The binder, a nanobody, covers a shallow, mostly nonpolar patch on its target, the FMN-binding protein from Brenneria rubrifaciens. Helical residues form one side of the patch and a loop the other, with a few charged residues around them. Nothing here has been tested at the bench: the structures and the effects on binding are all a model's predictions.

Target sequence: MKKLIPAMLTALTLSFSLSAHSSATAPYKDGTYTGKGQGKEGEIEVSVSIKDGQIVNAEVVKHEDTEALMMGVVDNVVPELIEKQDINDVDAVTGATMSSDGVINAIKQALEQAKN

Starting nanobody: QVQLQESGGGLVQAGGSLRLSCKASGISFDESWMTWYRQAPGKERELVALIAIGKGGRTVDSVKGRFTISRDNVQNTVYLEMNNLKPEDTAVYYCNAQPSDDGPEYWGQGTQVTVSS

Predicted structure:
Amino acid sequence: MKKLIPAMLTALTLSFSLSAHSSATAPYKDGTYTGKGQGKEGEIEVSVSIKDGQIVNAEVVKHEDTEALMMGVVDNVVPELIEKQDINDVDAVTGATMSSDGVINAIKQALEQAKN
Amino acid sequence: QVQLQESGGGLVQAGGSLRLSCKASGISFDESWMTWYRQAPGKERELVALIAIGKGGRTVDSVKGRFTISRDNVQNTVYLEMNNLKPEDTAVYYCNAQPSDDGPEYWGQGTQVTVSS
């Protein structure tokens, strides 16, 4: 089987390929963006990093929620976000709904600022 | 009535191993976050490891690669396997359960771990 045009590039909107789907039409502008969301005990602030049009990291920079819950939320939400690249596809962590919602909503706010 | 009973602590030489257990009763164990904390003399209690509902365990960086948290939802028990113990691991280790964001945290009485050099 022949790899097609990787080179011919189809993006057809597309007329053809690759990873090429790439950077020229990425949904996010590169940079670092902050967002805020309401957690269980206070406001949560996150910093989201975009590189080559992709979300590559998110971290909580301020919060007042339970440390263990926040660690577990970040440890599950951030990898899922990086894998799926769409915050709307990321679920709250069971048993930590308010902390999850605060982190997720803060990420949404940051990504709104990053949209092209 | 919620009860958390830690066991498995003791005195061990540096480089040794211990496995702590925390048996829970009076909660929906499989629907609770389970966490291990420790408190060394004169220090604040600190997070060591956690295991969220339906997730794998996580440890903090200072014990990564040496400690492992696991849970047995049939025995309602959470474990902390501690390997390559160091004198700085000396502390009282506490089990913590959190059944929901809206509910209270529950604490065990603690088990002493002492690592001699």

Numbering runs sequentially along each chain, so it differs from standard antibody schemes.

On the target, Ala68, Leu69, Met71 and Gly72 lie in helical segments, and Val93 to Ala96 form the loop. Lys40, Asp65 and Asp75 supply charge. On the binder, Trp33 in CDR1 sits on Leu69, Gly72 and the loop. Leu47, Leu50 and Val60 cover Met71, Ile53 meets Thr94, and Lys55 meets Asn76. Arg58 forms a salt bridge with Asp75, and Asp101 in CDR3 bonds along the stretch from Gly95 to Met98. Each design below modifies the best one so far, called the parent.

## Design 1: S100D/D102G

Both mutations are in CDR3. In the parent, binder Ser100 only grazes target Gly95, while Asp102 rests against Met98. Predicted affinity decreases sharply, so the starting nanobody remains the parent. Asp100 now sits more firmly against Gly95, and Gly102 keeps only faint contact with Lys40 and Met98. Losing the Asp102 side chain may matter, but these small changes don't explain so large a drop.

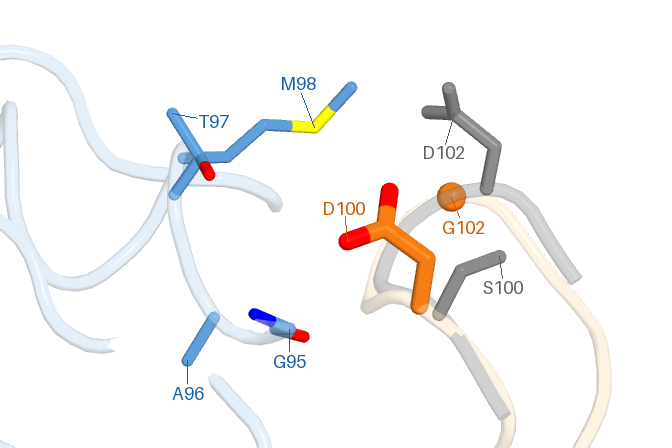
Close-up of S100D/D102G, with the old side chains gray, the new ones orange and target residues Gly95, Ala96, Thr97 and Met98 blue. Throughout, dashed lines are the polar contacts of just the one model drawn; the text goes by what most predictions agree on, which may be fewer bonds.

## Design 2: I53S/D101E

Ile53, in CDR2, covers target Thr94. Asp101, in CDR3, uses its backbone to bond with Lys40 and Gly95, and its side chain to bond with the backbone of Thr97 and Met98. This design ranks far lower than the parent, which is kept. Ser53 has no steady contact. Glu101 gains hydrogen bonds to Ser99 but loses the backbone pairing with Gly95. Serine's small, polar side chain probably covers Thr94 less well, though the two mutations can't be separated.

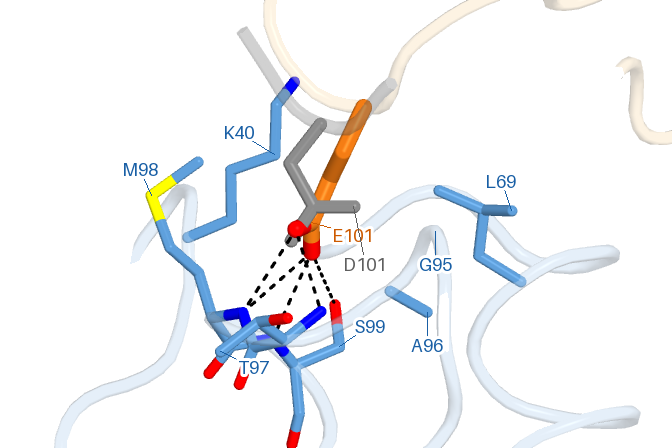
Close-up of D101E, with target residues Lys40, Leu69, Gly95, Ala96, Thr97, Met98 and Ser99.

## Design 3: W33F/A52L

Trp33 spans Leu69, Gly72, Val93, Gly95 and Ala96, and its side chain hydrogen-bonds to the backbone of Thr94. Ala52, in CDR2, has no steady target contact. The modelled interface deteriorates, plainly but not drastically, and the parent stands. Phe33 still reaches Leu69, Gly95 and Ala96, while Leu52 gains contact with Gly72. A likely reason is that phenylalanine is aromatic but smaller, and its side chain cannot hydrogen-bond.

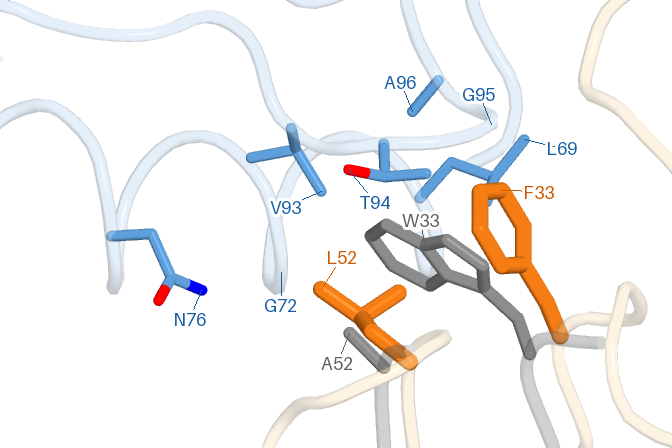
Close-up of W33F/A52L, with target residues Leu69, Gly72, Asn76, Val93, Thr94, Gly95 and Ala96.

## Design 4: R58A/D101R

Arg58, in CDR2, holds target Asp75 through a salt bridge; Asp101 makes the CDR3 bonds described above. Predicted affinity is much lower, and the parent is unchanged. The model offers no reliable placement for either new residue, so new contacts can't be read. Alanine cannot replace the salt bridge, and arginine at 101 probably sits poorly near the like-charged Lys40.

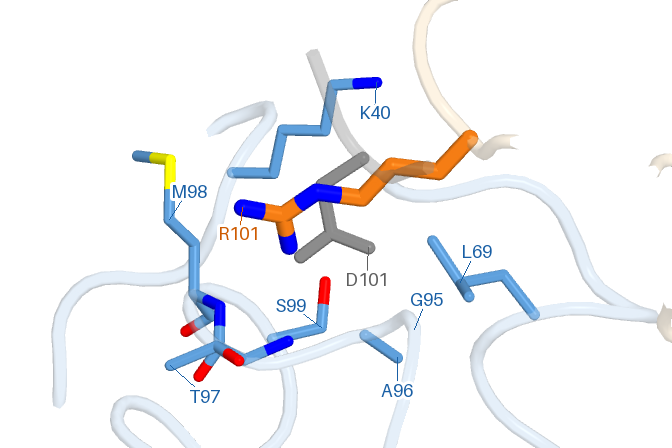
Close-up of D101R, with target residues Lys40, Leu69, Gly95, Ala96, Thr97, Met98 and Ser99.

## Design 5: R58Y/D102I

Arg58 again gives up its salt bridge with Asp75, this time to tyrosine, and Asp102 gives up its contact with Met98 to isoleucine. The design ranks far lower, leaving the parent in place. Its modelled pose is too uncertain to interpret. Tyrosine is large and can hydrogen-bond, but it lacks the positive charge that pairs with Asp75, which may be part of the problem.

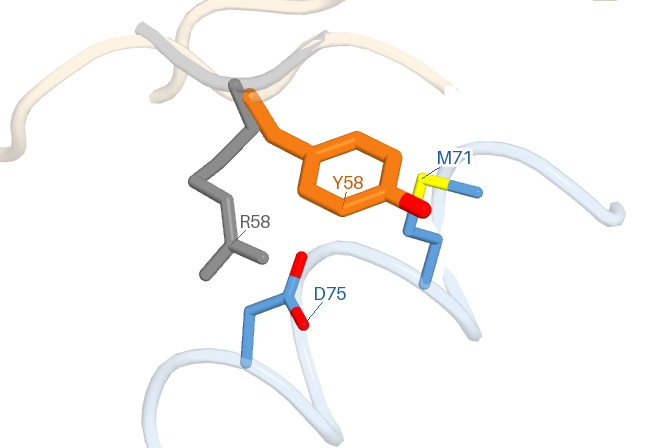
Close-up of R58Y, laid onto the earlier design's pose, with target residues Met71 and Asp75.

## Design 6: I53V/R58F

Ile53 covers Thr94, and Arg58 pairs with Asp75. Valine trims the first side chain slightly; phenylalanine replaces the second with an uncharged ring. Predicted affinity decreases severely, and the parent carries on. No dependable contacts emerge from the model. The lost charge opposite Asp75 is a plausible cause, but the share due to I53V is unknown.

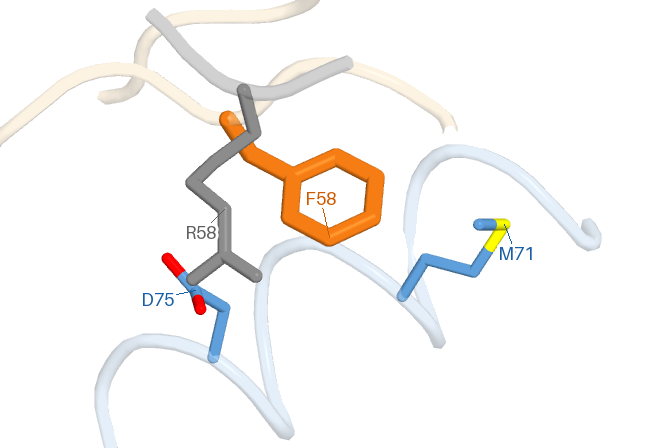
Close-up of R58F, with target residues Met71 and Asp75.

## Design 7: D101E/D102G

Two neighbors in CDR3 change together: Asp101, with its bonds to Lys40, Gly95, Thr97 and Met98, and Asp102, which rests on Met98. Predicted affinity increases, and this design becomes the new parent. Glu101 keeps the backbone pairing with Gly95, and its side chain now bonds to Ser99 as well as to the backbone of Thr97, Met98 and Ser99. It also lies against Lys40 and Leu69, despite having the like-charged Asp65 nearby. Gly102 makes only slight contact. The longer acidic side chain probably helps by reaching further, but the pair is not separated.

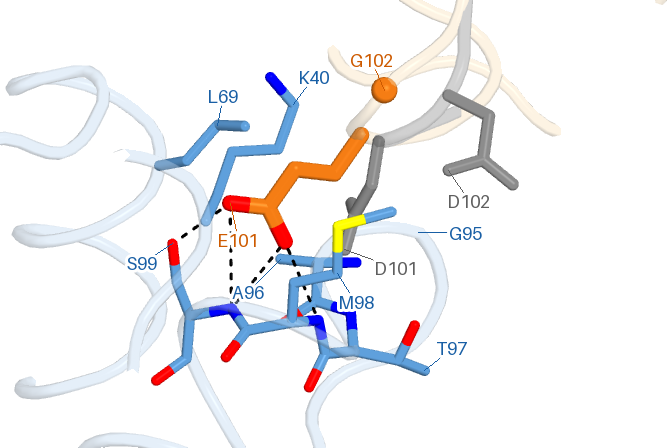
Close-up of D101E/D102G, with target residues Lys40, Leu69, Gly95, Ala96, Thr97, Met98 and Ser99.

## Design 8: E101L/G102N

Glu101 now carries the bonds to Gly95 and the Thr97 to Ser99 stretch, and Gly102 hardly meets Lys40 and Met98. With leucine and asparagine in their places, the modelled interface deteriorates badly, so the parent is retained. Neither new residue is placed with confidence. Leucine's side chain can neither hydrogen-bond nor offer a charge to Lys40, a likely cost here.

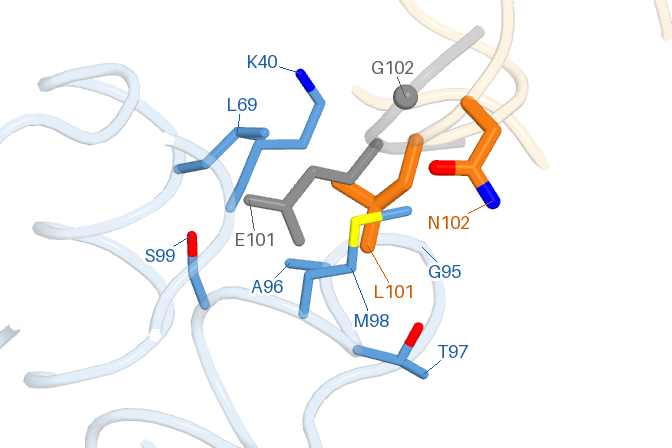
Close-up of E101L/G102N, laid onto the earlier design's pose, with target residues Lys40, Leu69, Gly95, Ala96, Thr97, Met98 and Ser99.

## Design 9: P99E/S100D

Pro99 and Ser100, both in CDR3, each touch Gly95 only lightly. The mutations add two negative charges beside Glu101. This design ranks higher and becomes the parent. Yet Glu99 and Asp100 touch Gly95 just as lightly as before, so the contacts leave the gain unexplained.

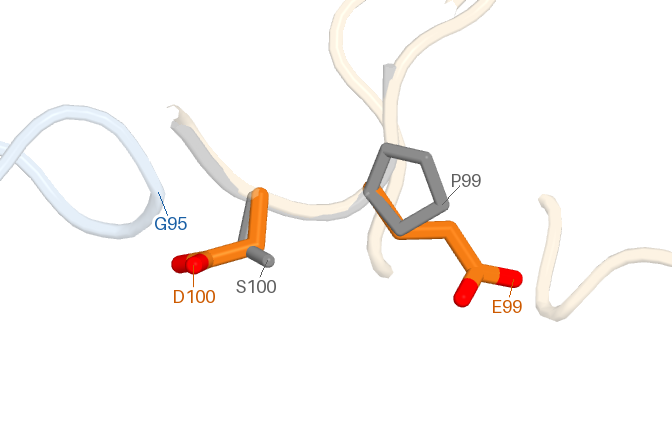
Close-up of P99E/S100D, with target residue Gly95.

## Design 10: W33V/G102L

Trp33 covers Leu69, Gly72, Val93 and Ala96 and bonds to the backbone of Thr94; Gly102 just brushes Lys40. Predicted affinity falls steeply, and the parent holds. The model gives no trustworthy pose. Valine is much smaller than tryptophan, and its side chain cannot hydrogen-bond, so it probably leaves part of the patch uncovered. The effect of G102L remains unknown.

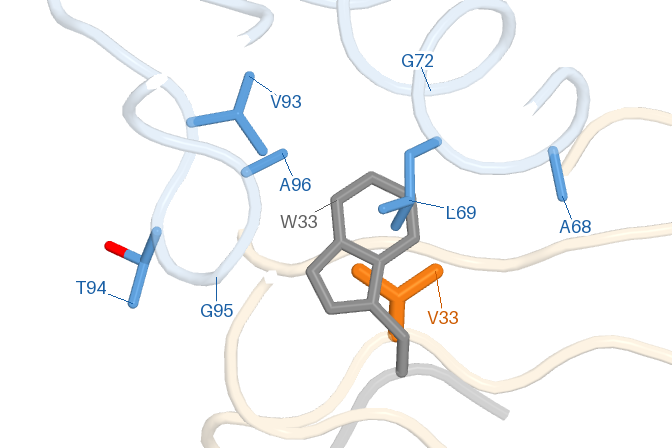
Close-up of W33V, with target residues Ala68, Leu69, Gly72, Val93, Thr94, Gly95 and Ala96.

## Design 11: L50K/I53L

Leu50, in CDR2, sits on target Ala68 and Met71, and Ile53 covers Thr94. This design ranks far lower, and the parent remains. Where the new side chains settle is unclear. A likely problem is lysine's charge, which is poorly suited to the nonpolar surface of Ala68 and Met71.

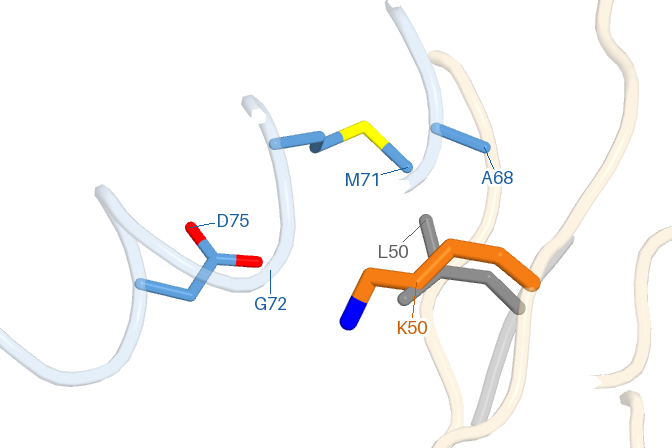
Close-up of L50K, with target residues Ala68, Met71, Gly72 and Asp75.

## Design 12: L50H/Q98I

Leu50 is replaced again, and Gln98 in CDR3, which only skims Leu69, becomes isoleucine. The predicted affinity is far lower, so the parent is kept. Here the contacts can be read: His50 keeps Met71, loses Ala68 and gains a hydrogen bond to Asp75, while Ile98 settles against Leu69. Arg58 loses its contact with Met71. The new contacts evidently don't compensate in the model, perhaps because histidine is more polar than this spot favors.

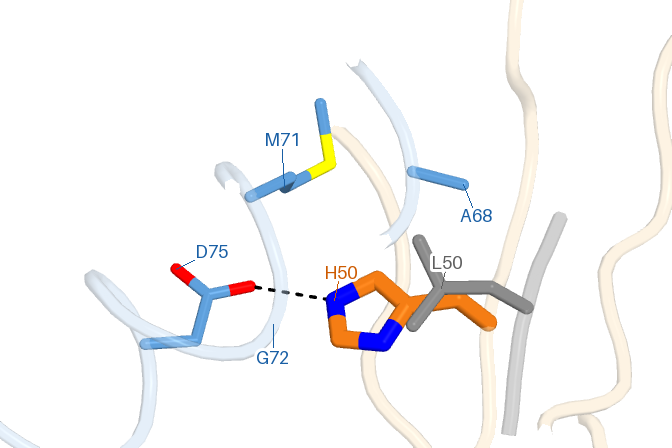
Close-up of L50H, with target residues Ala68, Met71, Gly72 and Asp75.

## Design 13: W33I/T35Y

Trp33 gives way to isoleucine, and its CDR1 neighbor Thr35, which barely meets Ala68, becomes tyrosine. The modelled interface deteriorates greatly, and the parent is not replaced. The predicted pose is not dependable. Isoleucine is nonpolar but lacks tryptophan's broad ring and hydrogen bond, a plausible reason, though the bulkier Tyr35 may also contribute.

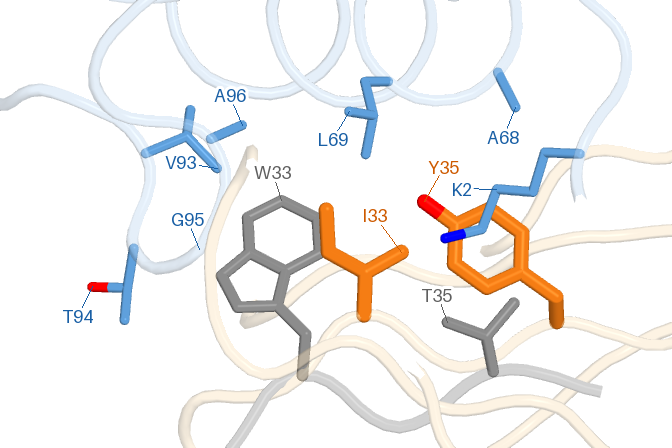
Close-up of W33I/T35Y, with target residues Lys2, Ala68, Leu69, Val93, Thr94, Gly95 and Ala96.

## Design 14: F29V/G57P

Phe29 in CDR1 and Gly57 in CDR2 have no steady contact with the target. Predicted affinity increases, making this design the parent. Val29 and Pro57 don't touch the target either, so any benefit must be indirect. Proline restricts the backbone and may steady the loop, but the contacts cannot show this.

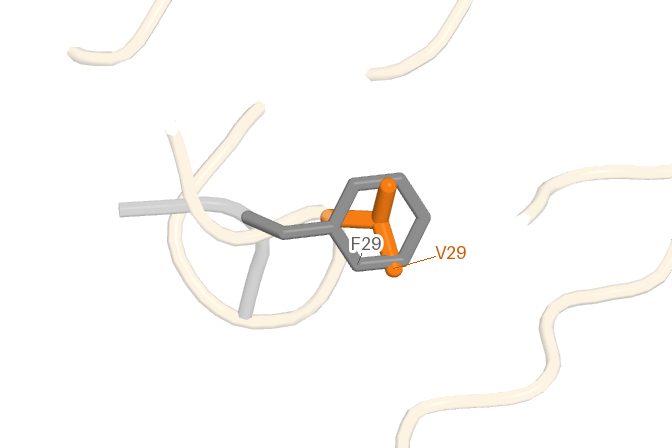
Close-up of F29V, with no target residue close enough to be drawn.

## Design 15: L50D/E101L

Leu50 rests on Ala68 and Met71; Glu101 bonds to Gly95, Met98 and Ser99 and lies along Lys40. Both change at once. The design ranks far lower, and the parent stays. No reliable contacts can be assigned. Aspartate probably places a charge against a nonpolar surface, while leucine gives up the side-chain hydrogen bonds at 101.

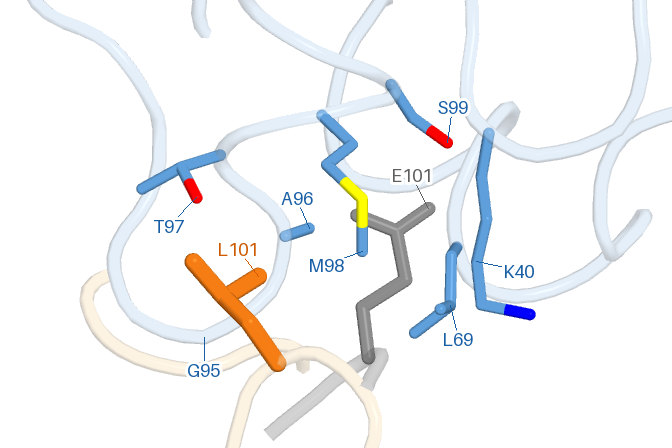
Close-up of E101L, laid onto the earlier design's pose, with target residues Lys40, Leu69, Gly95, Ala96, Thr97, Met98 and Ser99.

## Design 16: D100G/E101R

Asp100 lightly touches Gly95, and Glu101 makes the bonds just described. Predicted affinity drops heavily, and the parent is unchanged. The model again finds no convincing pose. Arginine reverses the charge beside Lys40, which is the likelier difficulty, though D100G is not tested alone.

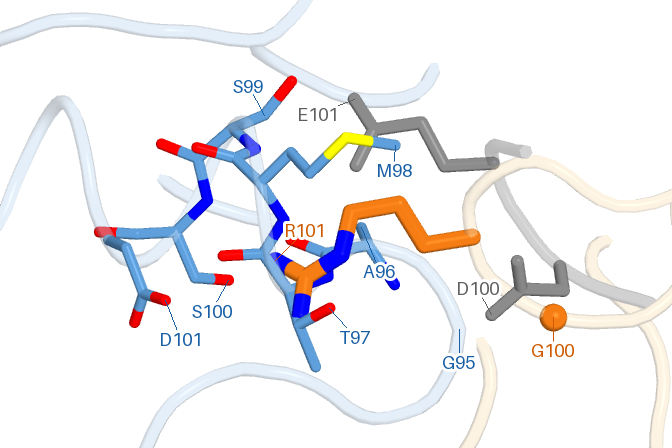
Close-up of D100G/E101R, laid onto the earlier design's pose, with target residues Gly95, Ala96, Thr97, Met98, Ser99, Ser100 and Asp101.

## The best design and its lessons

The best design overall is F29V/G57P, built on P99E/S100D and D101E/D102G. It ranks far higher than the starting nanobody, and its modelled interface is confident.

Final nanobody: QVQLQESGGGLVQAGGSLRLSCKASGISVDESWMTWYRQAPGKERELVALIAIGKGPRTVDSVKGRFTISRDNVQNTVYLEMNNLKPEDTAVYYCNAQEDEGGPEYWGQGTQVTVSS

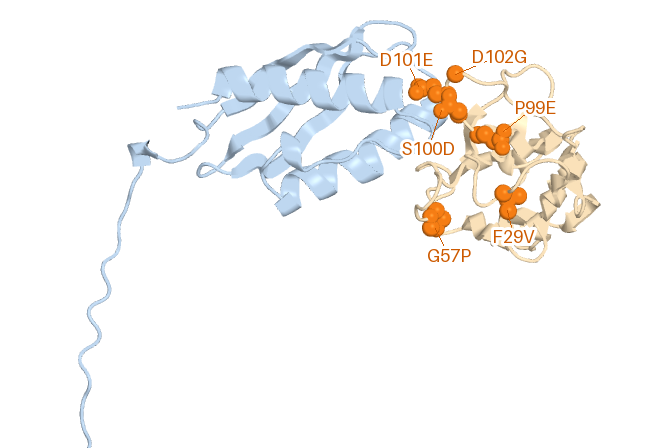
The whole final complex, target pale blue and binder pale orange, with the side chains that differ from the start as orange spheres.

The predictions favor a binder that keeps a broad aromatic side chain with hydrogen-bonding ability at 33, over Leu69 and the Val93 to Ala96 loop. Phenylalanine, valine and isoleucine all rank lower there. At 50, they favor a nonpolar side chain over Ala68 and Met71; lysine, histidine and aspartate all fare badly. At 58, they favor a positive charge facing Asp75, which alanine, tyrosine and phenylalanine cannot supply. At 101, they favor an acidic side chain, near Lys40 and bonded along the stretch to Ser99, and disfavor leucine and arginine.

Ile53 is best left alone, since serine, valine and leucine all appear in designs that rank far lower. Positions 100 and 102 depend on context: S100D and D102G each occur in both better and worse designs. Every design here carries two mutations, so these lessons are patterns across pairs, not isolated effects.